Target, a DP-EP family protein from an unclassified Pseudoalteromonas: MTTVDNNQLIKFSVNVTINENDEAVFKYTENGHEVSGGGEVTVPNTHGVYTLDEETLKRGFYFVGAELSGPIVEDFSFKIINGGQSIVVVDSNKNAGDLCLQFIVAIPTIQKYISADPQVRNEPR
Starting binder, an antibody Fv, heavy chain then light chain: VH: EVQLQQSGPELVKPGASVKMSCKASGYTSTVLIMHWNKQSHGKSLEWIGYIDSTIGRTGYNHKFKGKATLTVDKSSSTAYMDVRTLTSEDSAVYYCGRPYGIDAFYWGQGTTLTVSS VL: DVLMTQTPLSLPVSLGDQASISCRSSQTLLFMEGNYLLEWYLQKPGQSPKLLIYKASNRASGVPDRFSGSGSGTDFTLKISRVEAEDLGVYYCFQNLQLPITFGGGTKLEIK

Folding the sequences together gives this model.
């Protein structure tokens, strides 16, 4: 029996800090290297798994959702897993275009912060 | 403006349970995080725990694990606290509170619980 | 758990006096970028606590400027420059840096 796995899975580690203006700064790493957290998607049903790093979790952050904006929002959905430690973003990649993906995190005693990124571009093939 | 309306005072017998409520008005589509605190007569406050309505996440003070259970009905913006196996030590005023960004907690008016035989 | 120690437990004053209340934590309350997650509340009899100061030194909206907060690290102070009758009650500090949230034991500000 042969199984073909045509889902693309990309895993990011997420670090959240608060700058001097009380704004959240999100940094993304993949395989130990800082990346944009987004990029060009060419594979249908691409899954991005964003997981808060240990330092961020110690600060009390957890994911509570995302805001999606741009022409291709209908290609995207998300699910929060592991008690808010990770957010899974599913991109069907049906429509060409760009999207801004803004994550929302909270700390129980403070409420929430929102990211400025990442940017995603769909290029269906 | 957010306001928190708590349920009325309770007089209950030892061994019973009580479920009290805290309804937020002025709610938007933002995350609802609700904290609960206990204040025994003449004493300081003790934090019981919190619940986040978005993902059902809770955290409890070790002292209240198994004593208090926090739930939320997101559609009505109402948080609940169930306190079980009541003793006279549970007699207190119970406050709900909601963080509003980094600036403040909004506090309910308190629910007085009296446990008396 | 972060232990919060508040002194004095009772502070008798005359109206118009300056009052000073101390709060010490068992560990630093530094969050990030110089933010100390320490709040001061006033509780009058039969009422819920009312916020006075957040992040150690920021006055909440509608709080008179005779109230000021200061401090850093583990040592924090609330000052009232000229005590008025409406200022009487029990003052609490609390930290919301980490769970469990913990409160000081309170300081009763009362007439001499």
């Amino acid at each position: 029996m042969t199984t073909v796995d045509n889902n693309q899975l990309i895993k990011f580690s997420v670090n959240v800090t608060i700058n001097e203006n009380d704004e959240a700064v999100f940094k993304y790493t993949e395989n130990g290297h800082e990346v944009s957290g987004g990029g060009e998607v060419t594979v249908p049903n691409t899954h991005g798994v964003y997981t808060l790093d240990e330092e961020t979790l110690k600060r009390g952050f957890y994911f509570v959702g995302a805001e999606l904006s741009g022409p291709i929002v209908e290609d995207f959905s998300f699910k929060i897993i592991n008690g808010g430690q990770s957010i899974v973003v599913v991109d069907s990649n049906k429509n060409a275009g760009d999207l801004c993906l803004q994550f929302i995190v909270a700390i129980p005693t403070i409420q929430k912060y929102i990211s400025a990124d990442p940017q995603v571009r769909n290029e269906p093939r | 403006e957010v306001q928190l309306q708590q349920s009325g005072p309770e007089l209950v017998k030892p061994g019973a349970s009580v479920k009290m409520s805290c309804k937020a008005s002025g709610y938007t589509s933002t995350v609802l995080i609700m904290h609960w605190n206990k204040q025994s007569h003449g004493k300081s406050l003790e934090w019981i725990g919190y619940i986040d309505s978005t993902i059902g996440r809770t955290g409890y003070n070790h002292k209240f694990k198994g004593k208090a259970t926090l739930t939320v009905d997101k559609s009505s913006s109402t948080a609940y606290m169930d306190v079980r196996t009541l003793t006279s030590e549970d007699s207190a005023v119970y406050y709900c509170g909601r963080p509003y960004g980094i600036d403040a907690f909004y506090w309910g008016q308190g629910t007085t619980l009296t446990v008396s035989s | 758990d972060v232990l919060m120690t508040q002194t004095p437990l009772s502070l008798p004053v005359s109206l118009g006096d300056q009052a000073s209340i101390s709060c010490r934590s068992s560990q630093t309350l530094l969050f990030m970028e110089g933010n100390y997650l320490l709040e001061w509340y006033l509780q009058k009899p039969g009422q819920s606590p009312k916020l006075l100061i957040y992040k150690a030194s920021n006055r909440a909206s509608g709080v008179p400027d005779r109230f000021s907060g200061s401090g850093s690290g583990t040592d924090f102070t609330l000052k009232i420059s000229r005590v008025e009758a409406e200022d009487l009650g029990v003052y609490y500090c609390f930290q919301n840096l980490q769970l469990p949230i913990t409160f000081g034991g309170g300081t009763k500000l009362e007439i001499k």

Residues are numbered sequentially along each chain. Structures and outcomes here are all computed, and no experiment backs them.

The antibody sits on two neighboring parts of the target. The heavy chain covers target Y62, V64 and I80 with D52, T54, I55 and R57, while heavy I33, H35 and Y50 meet target P108 and heavy I102 reaches I110. The light chain lies along target T17 to E20 through F31, M32 and E33, and touches T109 through N96 and I101. The surface is mostly greasy, with charges at its edges: E20, D22, R59 and K112.

## Light E33→K / light N96→R

Light E33→K / light N96→R in the binder, when compared with the starting design, is predicted to produce tighter binding, so this variant becomes the parent sequence. Light E33 packs against target N19 and E20, placing acid beside acid; K33 keeps only N19. Light N96 holds T109 through its own backbone, and R96 keeps that bond while its side chain adds another to the T109 backbone. Relief of like charge and the extra hydrogen bond are both plausible reasons, but the pair is not separated.

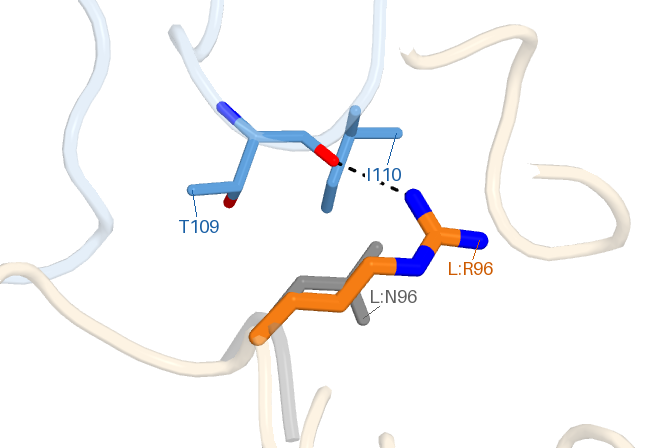
Close-up of light N96→R near target T109 and I110, with the old side chain in gray, the new one in orange and the target's residues in blue. Here and below, any dashes link polar atoms that lie close in one sampled model; only those that persist from model to model count as bonds in the text.

## Heavy R57→P / heavy P99→L

Heavy R57→P / heavy P99→L within the binding region is predicted to strongly disfavor binding to the target, and the parent sequence stays. In the parent, heavy R57 lies against target Y62, and heavy P99 against T109 and I110. In the variant, neither new residue can be placed with any confidence, so its contacts cannot be read. Proline lacks arginine's long, charged side chain, which may contribute, but the blame cannot be divided.

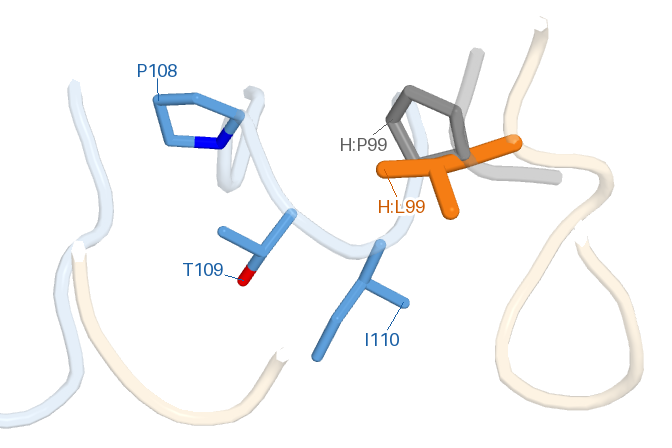
Close-up of heavy P99→L near target P108, T109 and I110.

## Light M32→F / light L99→F

With light M32→F / light L99→F in place, the binder plausibly binds the target worse, and the change is not carried forward. The contacts do not show why. F32 still touches target T17, I18, R59 and F61, as M32 does, and F99 still rests on P108 and T109, as L99 does. Light K33 even picks up E20. One possibility is that the rigid, bulky rings fit less comfortably in the same places.

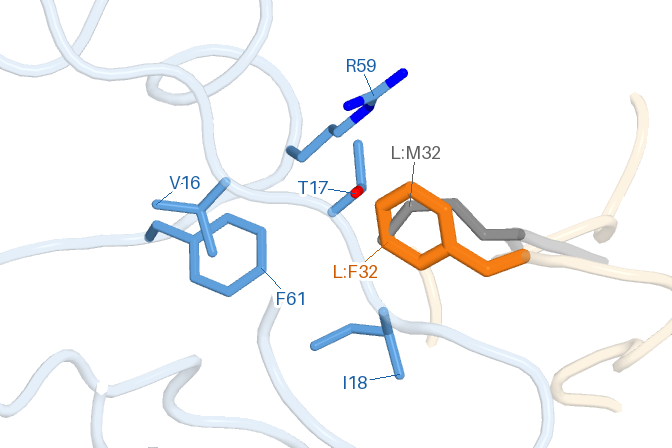
Close-up of light M32→F near target T17, I18, R59 and F61.

## Heavy I33→L / heavy G101→A

The heavy I33→L / heavy G101→A variant, modelled in complex with the target, is seemingly no different as a binder, so the parent sequence is kept. Heavy L33 covers target P108 just as I33 does, one greasy side chain of the same size replacing another. Heavy G101 shares a backbone-to-backbone hydrogen bond with I110; A101 loses it and makes only slight contact with I110 and Q111. That loss carries no visible predicted cost here.

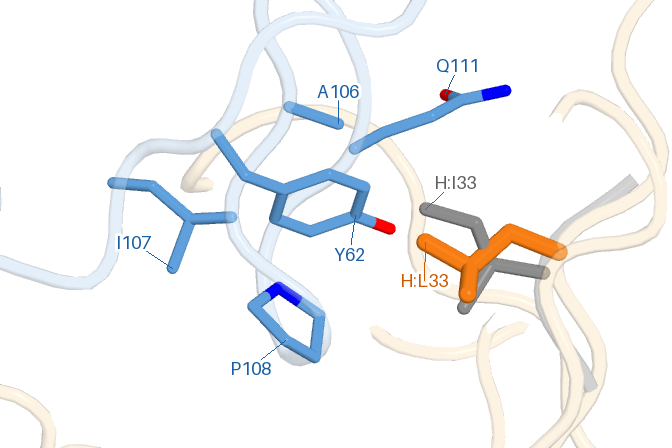
Close-up of heavy I33→L near target Y62, I107 and P108.

## Heavy V31→D / heavy G56→N

What the heavy V31→D / heavy G56→N variant does to predicted binding, relative to the parent sequence, is improve it, and it becomes the new parent. Heavy V31 leans on target K112, whereas D31 makes only marginal contact. The gain therefore doesn't come from more packing; a negative charge near a lysine may help even without a close contact. Position 56 has no steady target contact before or after, so its share is unknown.

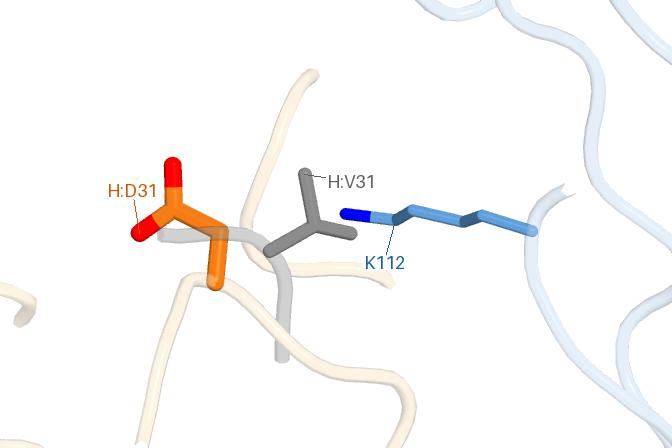
Close-up of heavy V31→D near target K112.

## Light M32→G / light L97→V

For light M32→G / light L97→V, the predicted result is an affinity gain, and the variant becomes the parent sequence. The contacts alone would not suggest this. Light M32 packs on target T17, I18 and R59, while G32 has almost nothing but a light touch on I18. Light L97 grazes T109, and V97 has no steady contact. A salt bridge between heavy D52 and K112 disappears as well. Perhaps the long methionine side chain is simply not needed here.

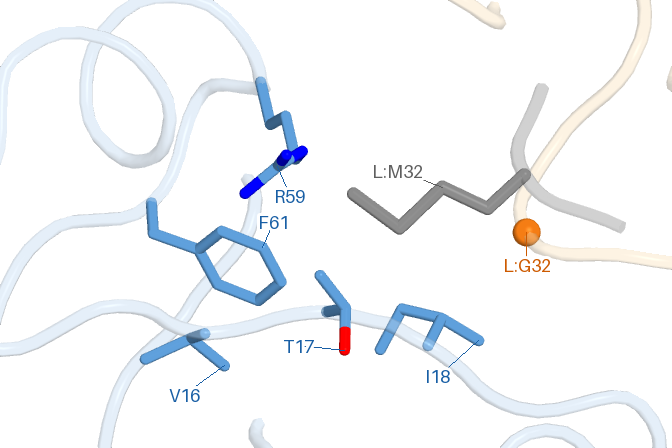
Close-up of light M32→G near target T17, I18, R59 and F61.

## Heavy Y50→M / heavy I102→F

Heavy Y50→M / heavy I102→F in the binder, when compared with the parent sequence, is predicted to produce much looser binding, and the parent stays. The listed contacts hardly move: M50 still covers target P108, and F102 still meets D22 and I110. Light K33 does lose N19. M50 gives up an aromatic ring beside a proline, often a favorable pairing, and F102 is bulkier than I102; either could matter.

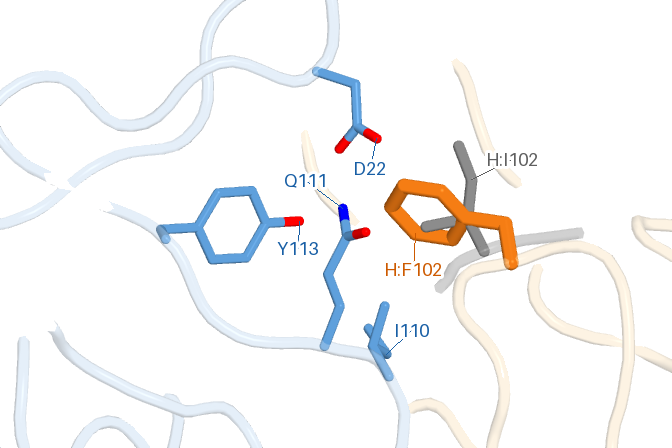
Close-up of heavy I102→F near target D22, I110 and Y113.

## Heavy D31→S / heavy H35→A

Heavy D31→S / heavy H35→A within the binding region is predicted to strongly disfavor binding to the target, and it is set aside. Heavy H35 hydrogen-bonds through its side chain to the backbone of target P108 and packs on T109; A35 has no steady contact. Heavy S31 gains a hydrogen bond to K112 but gives up the negative charge. The likeliest reason is the lost polar anchor at 35, though both changes may contribute.

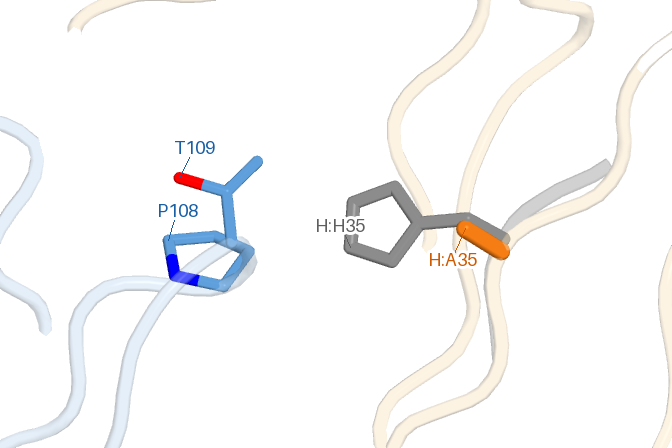
Close-up of heavy H35→A near target P108 and T109.

## Heavy I33→L / heavy P99→L

With heavy I33→L / heavy P99→L in place, the binder plausibly binds the target worse, and the parent sequence remains. Both leucines keep the direct contacts: L33 on target P108, L99 on T109 and I110. The losses lie nearby, where heavy G101 drops its backbone bond to I110, heavy I102 leaves D22 and light K33 leaves N19, against one new hydrogen bond from light N35 to D22. Leucine is more flexible than proline, which may unsettle this loop.

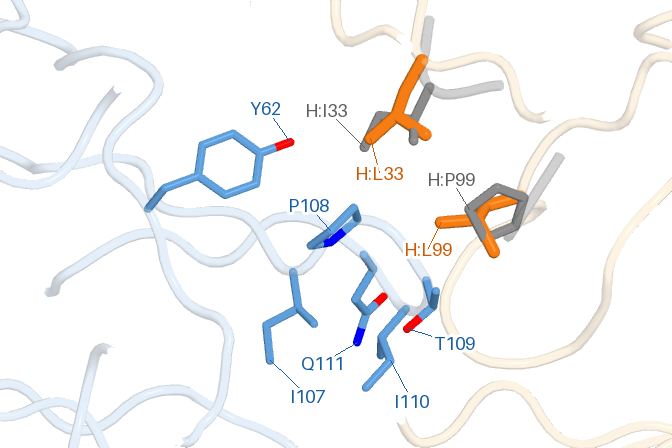
Close-up of heavy P99→L and heavy I33→L near target P108, T109 and I110.

## Heavy Y50→R / heavy P99→K

The heavy Y50→R / heavy P99→K variant, modelled in complex with the target, is seemingly a much weaker binder, and it is not adopted. In the parent, heavy Y50 covers target P108, and heavy P99 sits on T109 and I110. Neither R50 nor K99 can be placed reliably in the model. Two positive charges replacing uncharged residues over a largely greasy patch offer a reasonable explanation, though not which change weighs more.

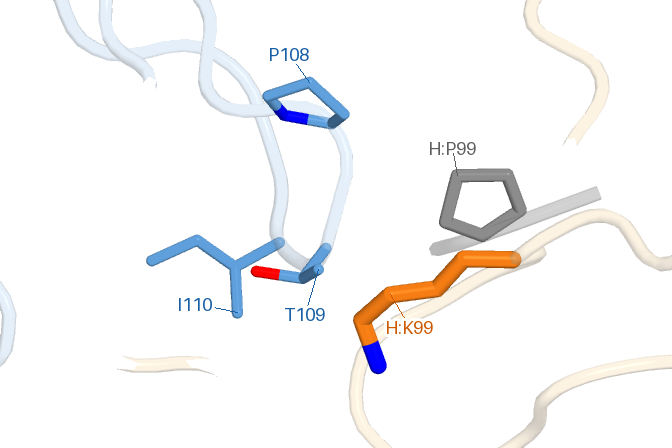
Close-up of heavy P99→K near target P108, T109 and I110.

## Heavy H35→G / light R96→K

What the heavy H35→G / light R96→K variant does to predicted binding, relative to the parent sequence, is reduce it greatly, so the parent stays. Heavy G35 loses both the hydrogen bond to the P108 backbone and the packing on target T109. Light K96 keeps only its own backbone's bond to T109, without the side-chain bond or the packing that R96 provides. Lost polar contacts on both chains probably matter; a new contact from heavy F105 to T109 does not compensate.

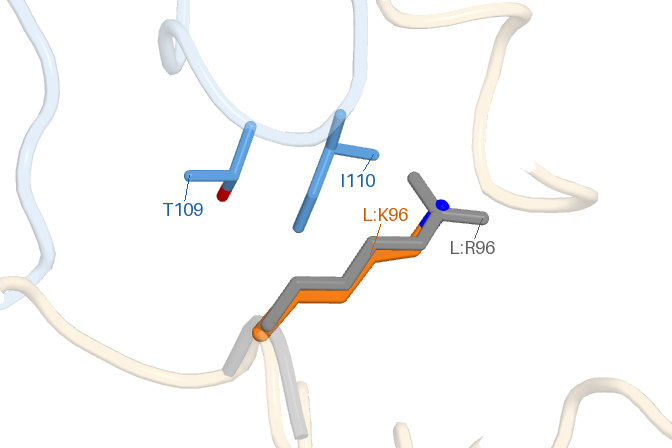
Close-up of light R96→K near target T109 and I110.

## Heavy L32→G / heavy D103→E

For heavy L32→G / heavy D103→E, the predicted result is affinity parity, and the parent sequence is retained. None of the four residues involved, old or new, has a steady contact with the target. At 103 the negative charge is also preserved. With nothing at the interface altered, little change is expected.

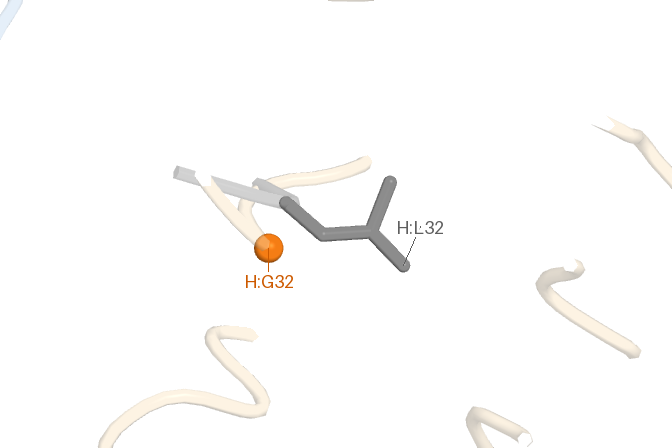
Close-up of heavy L32→G, with no target residue close enough to be drawn.

## Heavy D103→E / heavy A104→G

Heavy D103→E / heavy A104→G in the binder, when compared with the parent sequence, is predicted to produce equivalent binding, and it is not carried forward. Both positions again lie away from the target, before and after the change. Small adjustments at these two places seem to be tolerated, probably because neither side chain takes part in the interface.

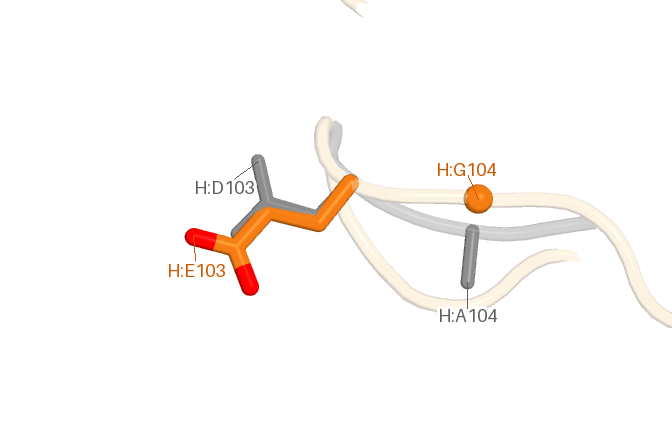
Close-up of heavy D103→E and heavy A104→G, with no target residue close enough to be drawn.

## Heavy D31→V / light G32→D

Heavy D31→V / light G32→D within the binding region is predicted to strongly disfavor binding to the target, and the parent sequence stays. On paper the contacts grow: light D32 packs on target T17, hydrogen-bonds to the I18 backbone and forms a salt bridge with R59, while heavy V31 packs on K112. Against that, light K33 loses E20 and heavy 31 loses its negative charge near K112. The contacts do not account for so large a drop.

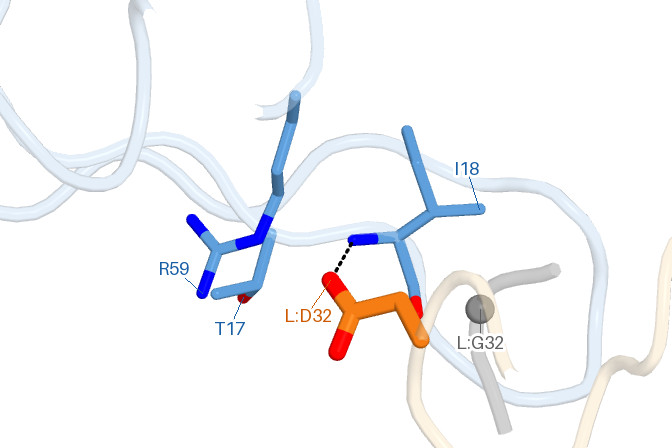
Close-up of light G32→D near target T17, I18 and R59.

## Heavy R57→K / light K33→H

With heavy R57→K / light K33→H in place, the binder plausibly binds the target the same, so the parent sequence is kept. Heavy K57 retains both the packing on target Y62 and the side-chain hydrogen bond to the G83 backbone, as expected from another long, positive residue. Light H33 stays on N19 and E20 and adds a hydrogen bond to the I18 backbone, with no predicted benefit.

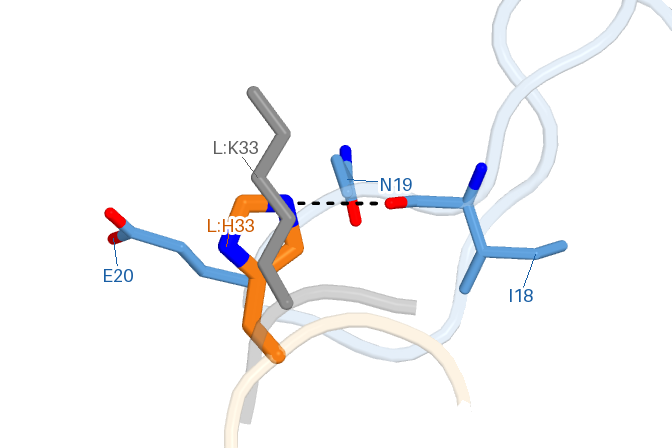
Close-up of light K33→H near target I18, N19 and E20.

## Heavy D31→E / heavy I55→Y

The heavy D31→E / heavy I55→Y variant, modelled in complex with the target, is seemingly a much weaker binder, and the parent sequence stands. Heavy I55 fills a greasy spot formed by target Y62, V64 and I80; Y55 keeps only I80. Heavy E31 retains the charge and the faint contact with K112, and heavy D52 gains a salt bridge to that lysine. The larger, more polar tyrosine probably suits the spot poorly, although E31 is not cleared.

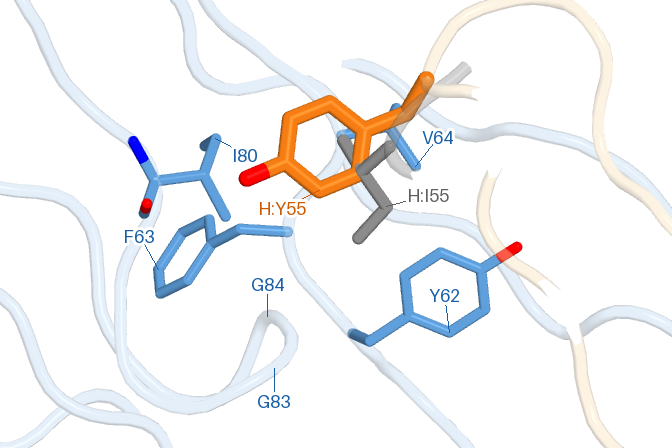
Close-up of heavy I55→Y near target Y62, V64 and I80.

## What this target wants

The best design by prediction carries heavy V31→D / heavy G56→N and light M32→G / light E33→K / light N96→R / light L97→V, and is expected to bind far better than the starting antibody.

Final binder, heavy chain then light chain: VH: EVQLQQSGPELVKPGASVKMSCKASGYTSTDLIMHWNKQSHGKSLEWIGYIDSTINRTGYNHKFKGKATLTVDKSSSTAYMDVRTLTSEDSAVYYCGRPYGIDAFYWGQGTTLTVSS VL: DVLMTQTPLSLPVSLGDQASISCRSSQTLLFGKGNYLLEWYLQKPGQSPKLLIYKASNRASGVPDRFSGSGSGTDFTLKISRVEAEDLGVYYCFQRVQLPITFGGGTKLEIK

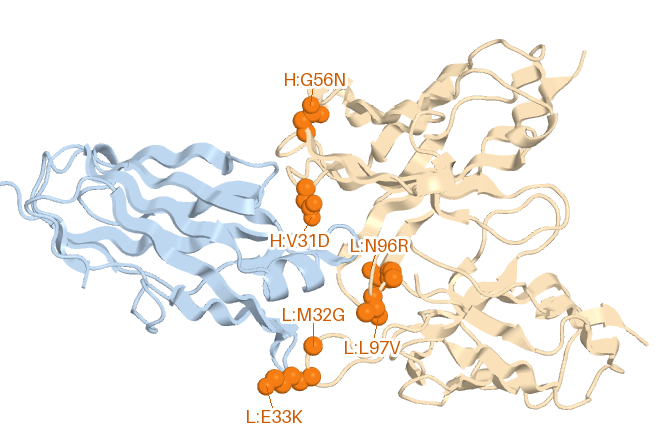
The whole final complex, with the target in pale blue, the binder in pale orange and the side chains that differ from the start as orange spheres.

The predictions favor a greasy heavy-chain core with a few well-placed polar anchors. Heavy I55 belongs against Y62, V64 and I80, where tyrosine appears too large or too polar. Heavy Y50 and P99 are best left alone: each replacement tried there comes in a losing variant, always with a partner change. Heavy I33 covers P108, and leucine seems an adequate substitute.

Heavy H35 looks like a key anchor to the P108 backbone, since both variants that remove its side chain fall far behind. Light R96 plays a similar part at T109, and lysine does not reproduce its contacts. Heavy 57 wants a long, positive side chain, arginine or lysine, rather than proline.

Charge deserves attention at the edges. Lysine or histidine at light 33 suits the neighborhood of E20 better than glutamate seems to. Aspartate at heavy 31, near K112, is the favored choice, though every test of it is paired with another change. At light 32, glycine fares better than larger residues, a reminder that added contacts do not guarantee better predicted binding.